# A helical minibinder against a Bacillota acylphosphatase

The starting design is an 81-residue minibinder whose three helices gather around the N-terminal helix of its target, an acylphosphatase from Bacillota.

Target sequence: MRFIDYLKKLRDGYVINQVNHLKFPLFKPSPIVRNRLIFSGRVQKVGFRLETYELAKRLGLTGWVKNRADKNVEAEIQGENAKILFLIQYLKSLKRASVSDVEIQKMSLADDEINFQVIK

Starting design: NKELKRLARRYLRSAYRVHKEVYADEDVDEEDAEEIYEFFLYAADKMPESLIRTLAHNVRIPLPELKKELKKKRKRKKKKN

Backbone model:
Amino acid sequence: MRFIDYLKKLRDGYVINQVNHLKFPLFKPSPIVRNRLIFSGRVQKVGFRLETYELAKRLGLTGWVKNRADKNVEAEIQGENAKILFLIQYLKSLKRASVSDVEIQKMSLADDEINFQVIK
Amino acid sequence: NKELKRLARRYLRSAYRVHKEVYADEDVDEEDAEEIYEFFLYAADKMPESLIRTLAHNVRIPLPELKKELKKKRKRKKKKN
């Protein structure tokens, strides 16, 4: 195993463990929506995309997340509105990151989207 | 433990520098590698001590192996010239 592969495993394990120990509230049934999100602040190079990915998977959300050239993080997230709002609130609370703003834009639903991806 | 964090960062910077030279001419995603190394270098102050201890132990071990690979590459470049 290459040293970089070991480091990736260590990072991923740390983030997965953080997400797995997260307590979910009781979610009220809510409409399926799709939102485009722009996170501003200290959000790159702190494991933010990986945290988003792992939490979205655990919540059953679909979509994608990527780093932007302007140092922001962009996502499109589809699923129950209450779960998307919980994810946003959780990401804003991360101690490793500093989210200064979140822009939210309503988007049309995507058909046949079955997973959540990290995009370059 | 401040000293443990300092040692881990020092070894990690050295390992990253050697890693870049060893894999400079291979099909390695530089953005993924940079993000992984920077996760530990920049977020180390916010990580639990147990993670830092694991990192410090394991970063120290592979640095000699990476230096061996760098020496092999330098020998190959000398033969081509």

Binder helix 2 lays Ile36, Phe39 and Phe40 along that target helix and reaches target Lys45, Arg49 and Arg96. Helices 1 and 3 both meet target Phe3. Nothing here is measured; every structure and outcome is a prediction. Each mutant is made from, and compared with, the best design so far, called the reference. All replacements are in the binder.

## Binder helices 2 and 3

Problem: What does K46E, a charge reversal in helix 2, do?

Solution: Predicted affinity increases. Lys46 rests against target Arg96, placing like charges together. Glu46 forms a salt bridge with that arginine and hydrogen bonds to its backbone and to target Tyr14 and Gln18. An acid appears to suit this basic patch, and the mutant becomes the reference.

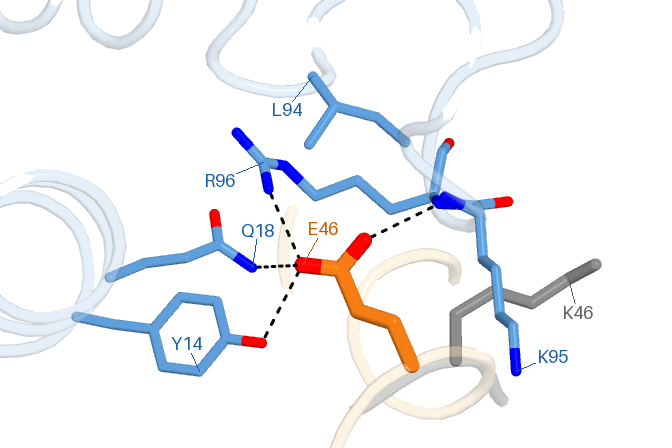
K46E, with the old side chain gray, the new one orange, and target Tyr14, Gln18, Lys95 and Arg96 blue. Each close-up shows one of several predicted models, with close polar atoms joined by dashes; the text follows the consensus of the predictions, so the two can differ.

Problem: How do I36L and E46D fare together?

Solution: They bring a predicted loss. Leu36 meets the same target residues as Ile36, whereas Asp46 keeps only the hydrogen bond to target Tyr14. The shorter acid probably cannot reach target Arg96, though the leucine may also contribute.

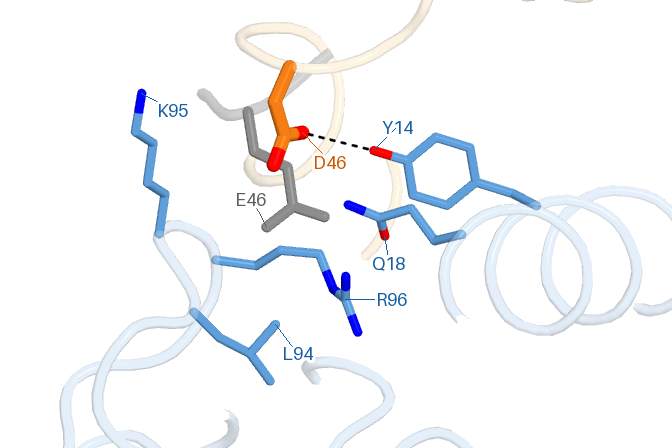
E46D beside target Tyr14, Gln18 and Arg96.

Problem: What follows from P62M in helix 3?

Solution: A large predicted gain follows, and Met62 is kept. Both residues touch target Phe3, so the contacts alone do not explain it. Removing proline may steady the helix, and flexible methionine may fit the ring better.

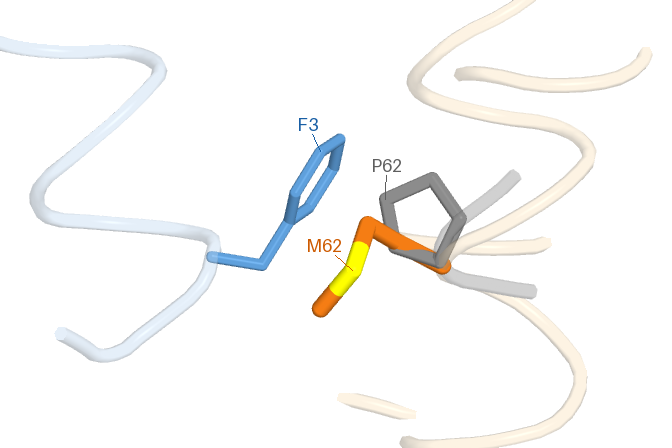
P62M beside target Phe3.

Problem: What happens with E35F and I36L in helix 2?

Solution: Predicted affinity decreases sharply. Phe35 still lies against target Lys45 but cannot replace the salt bridge from Glu35 to target Arg49. Leu36 keeps its neighbours and adds target Arg11. The missing charge pair is the likelier cause, although neither replacement is tested alone.

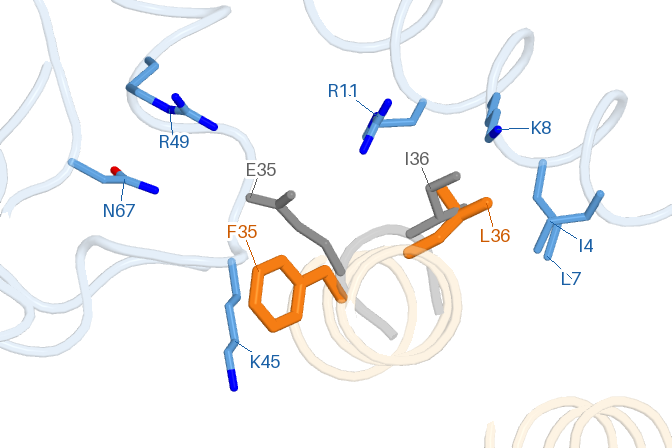
E35F and I36L with target Ile4, Leu7, Lys45 and Arg49.

Problem: How does helix 2 respond to Y42E with E46D?

Solution: The result is a predicted loss. Tyr42 sits against target Arg42, Val46 and Arg96, while Glu42 only grazes the first two. Asp46 gives up the hydrogen bonds and salt bridge of Glu46. Negative charge seems insufficient here without suitable reach and shape.

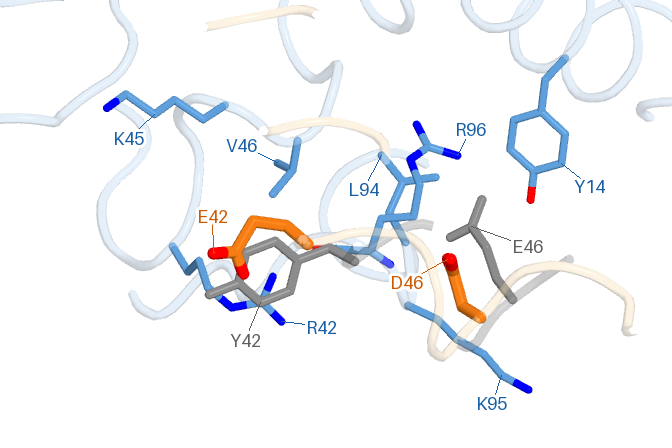
Y42E and E46D with target Tyr14, Arg42, Val46 and Arg96.

## The middle of binder helix 2

Problem: What is the effect of F40V with E46Q?

Solution: Predicted affinity decreases. Phe40 covers target Leu7, Leu10 and Arg11, but valine reaches only the leucines. Neutral Gln46 loses the salt bridge to target Arg96 and merely brushes target Tyr14. The binder also shifts, so the loss cannot be assigned to either replacement.

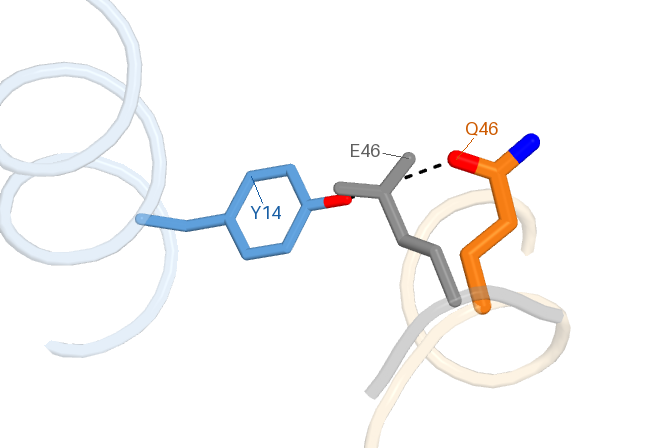
E46Q near target Tyr14, with the old binder laid onto the new pose.

Problem: What does F40P do on its own?

Solution: Predicted affinity is essentially unchanged, and the reference keeps Phe40. This is surprising, since proline tends to disturb helices and here retains only a faint contact with target Leu7. New contacts from binder Leu12 and Ala15 to target Phe3 may compensate.

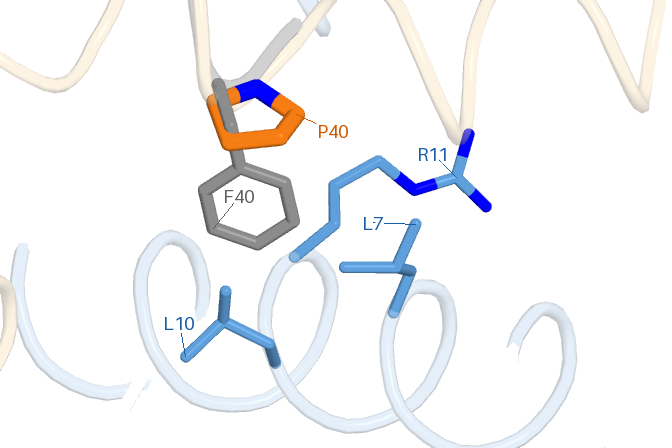
F40P facing target Leu7, Leu10 and Arg11.

Problem: How does the mutant with Y37L and F39V compare?

Solution: It shows a large predicted loss. In the reference, Tyr37 meets target Ile4 and Leu7, and Phe39 nestles among target Arg11, Tyr14, Val15, Val46, Gly47 and Arg96. The mutant cannot be placed reliably, so its contacts are unknown. Valine plausibly underfills the Phe39 pocket, but Y37L may matter too.

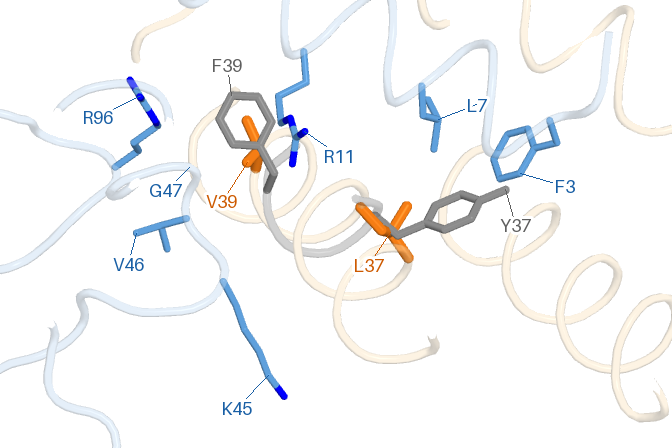
Y37L and F39V with target Leu7, Arg11, Val46 and Arg96.

Problem: What comes of F40D?

Solution: Predicted affinity decreases steeply. Aspartate hardly reaches target Leu7 and Leu10, which the ring covers. Since proline also gives up this packing and is tolerated, the likely cost is placing a charge beside nonpolar side chains.

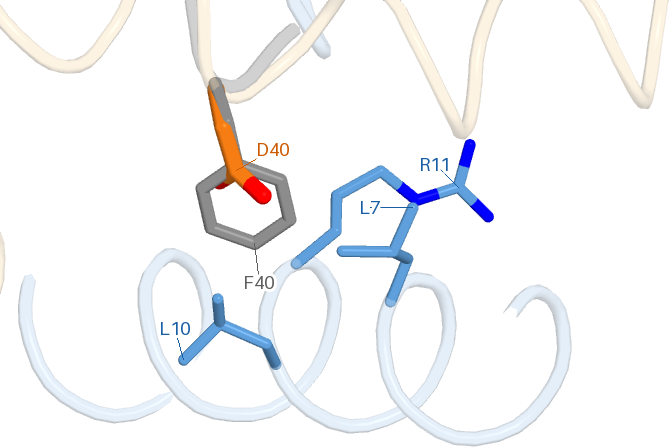
F40D facing target Leu7, Leu10 and Arg11.

## Around the target's N-terminus

Problem: What do H19F in helix 1 and D32E in helix 2 produce?

Solution: They produce a predicted gain, and both are carried forward. His19 touches target Ile4, while Phe19 contacts target Phe3 as well. Glu32 skims target Lys8, where Asp32 has no steady partner. Fuller cover of the hydrophobic patch is a reasonable explanation, though the two effects are not separated.

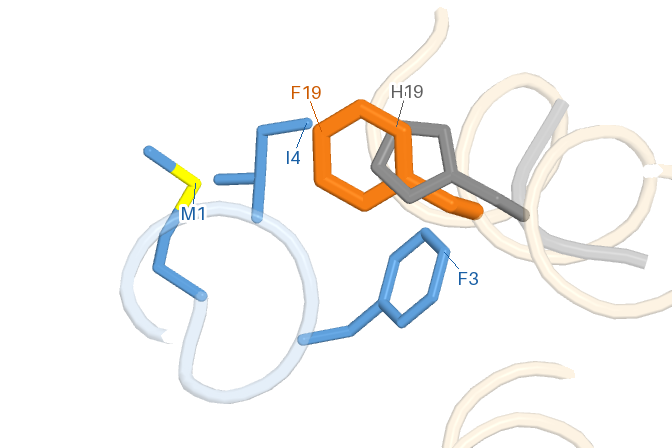
H19F near target Met1, Phe3 and Ile4.

Problem: How do N58I and V59M in helix 3 perform?

Solution: Predicted affinity decreases. Ile58 stays against target Tyr6 but lacks the hydrogen bond of Asn58. Met59 keeps target Phe3 and extends to target Leu7, while binder Leu12 and Tyr16 lose their hold on that patch. The lost bond, crowding of helix 1, or both may be responsible.

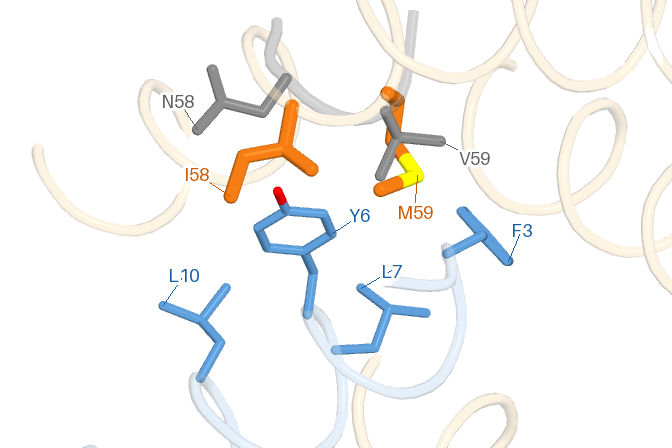
N58I and V59M with target Phe3, Tyr6 and Leu7.

Problem: What results from I36E with V59A?

Solution: A predicted loss results. Glu36 gains a salt bridge to target Arg11 but drops the isoleucine's contact with target Leu7, and Ala59 falls short of target Phe3. The new charge pair apparently does not repay the lost hydrophobic packing.

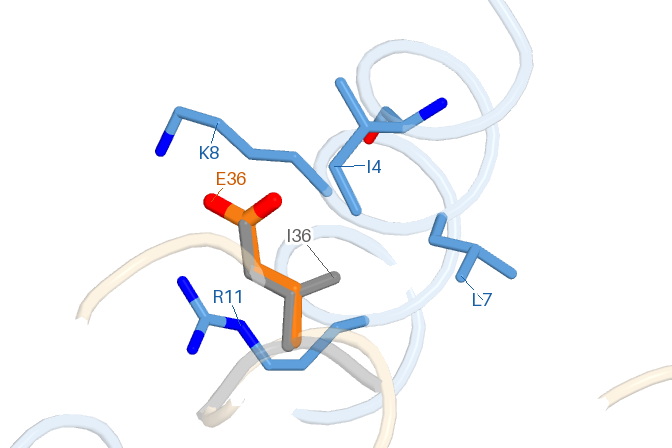
I36E among target Ile4, Leu7, Lys8 and Arg11.

## The target's basic side chains

Problem: What do E34W and E35D do in helix 2?

Solution: Predicted affinity decreases greatly. Trp34 forfeits the salt bridge from Glu34 to target Lys45. Asp35 pairs with that lysine but loses the glutamate's links to target Arg49 and Asn67. As with E35F, the Arg49 bridge looks important, though both mutants carry a second replacement.

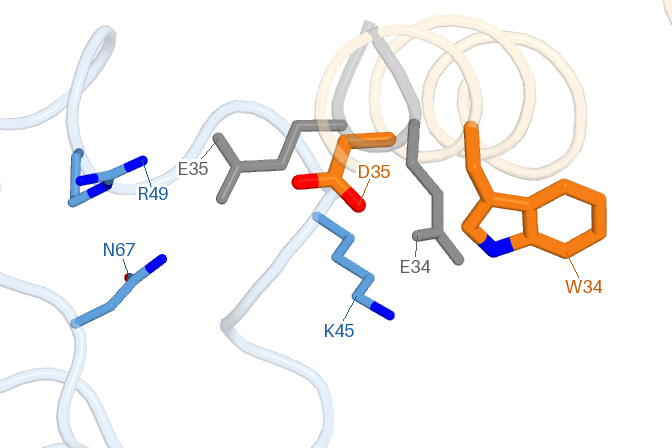
E34W and E35D with target Lys45, Arg49 and Asn67.

Problem: How does D29E, in the loop before helix 2, combine with E32M?

Solution: The pair gives a predicted loss. The salt bridge from position 29 moves from target Lys120 to target Arg2, and Met32 settles against target Ile4 and Lys8. Meanwhile, binder Leu12, Tyr16 and Tyr23 lose interactions, which may outweigh the added packing.

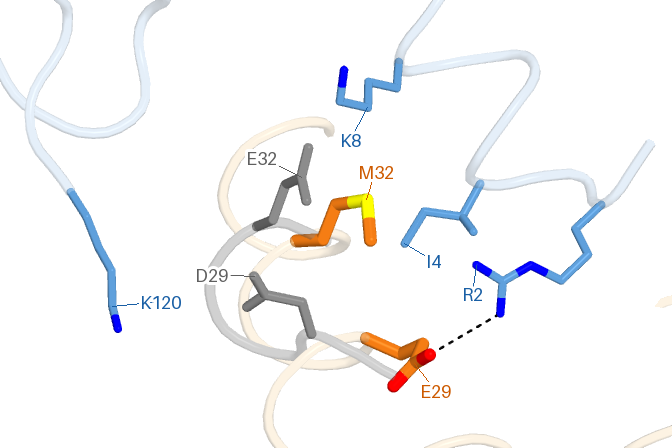
D29E and E32M with target Arg2, Ile4, Lys8 and Lys120.

Problem: What is the outcome of E38M and A44V in helix 2?

Solution: Predicted affinity increases, making this mutant the reference. Met38 lies against target Lys45 just as Glu38 does, and position 44 has no steady target contact before or after. The contacts leave the gain unexplained; an effect within the binder is possible.

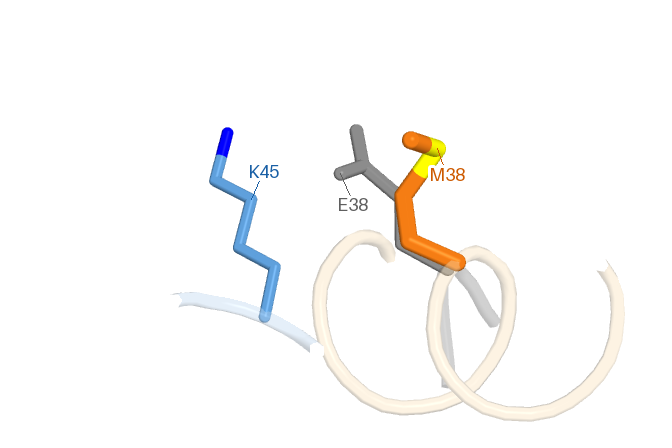
E38M beside target Lys45.

Problem: What does A43Y, also in helix 2, bring?

Solution: It brings a large predicted loss. Ala43 only grazes target Arg96. Tyr43 reaches target Tyr14, but binder Glu46 loses its hydrogen bond and packing there, suggesting that the bulky ring displaces a more useful partner.

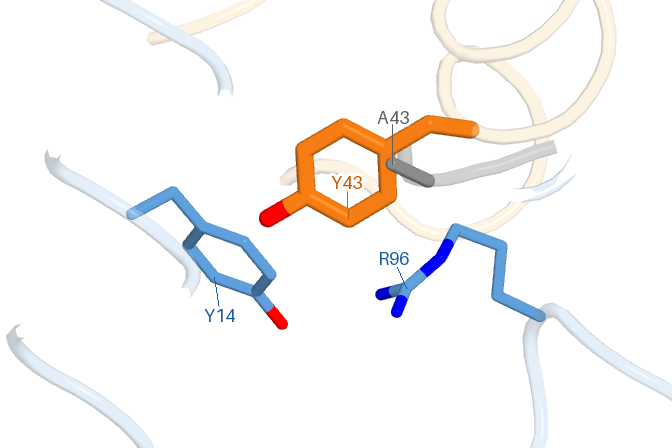
A43Y with target Tyr14 and Arg96.

## The whole interface

The best design carries H19F, D32E, E38M, A44V, K46E and P62M. It shows a large predicted gain over the start, and its interface is modelled with confidence.

Final design: NKELKRLARRYLRSAYRVFKEVYADEDVDEEEAEEIYMFFLYAVDEMPESLIRTLAHNVRIMLPELKKELKKKRKRKKKKN

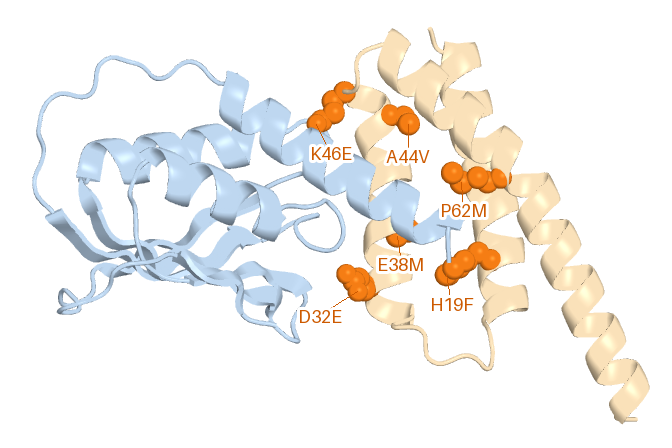
The final complex, with the target pale blue, the binder pale orange, and side chains that differ from the start as orange spheres.

The predictions favor hydrophobic cover for the target's N-terminal helix. Binder Phe19, Val59 and Met62 surround target Phe3, Ile36 and Phe40 lie along target Leu7, and aromatic Phe39 fills the pocket between that helix and the neighbouring loops, with Tyr42 alongside.

Around this core, they favor polar groups with enough reach: binder Glu46 for target Tyr14, Gln18 and Arg96, Glu34 and Glu35 for target Lys45 and Arg49, and Asn58 for target Tyr6. Support is most direct for Glu46 and Met62, each introduced alone.

They disfavor shortening Glu35 or Glu46, shrinking Phe39, placing acids at binder positions 36 or 40, and adding bulk at position 43. Extra contacts seem of little value when they displace existing ones.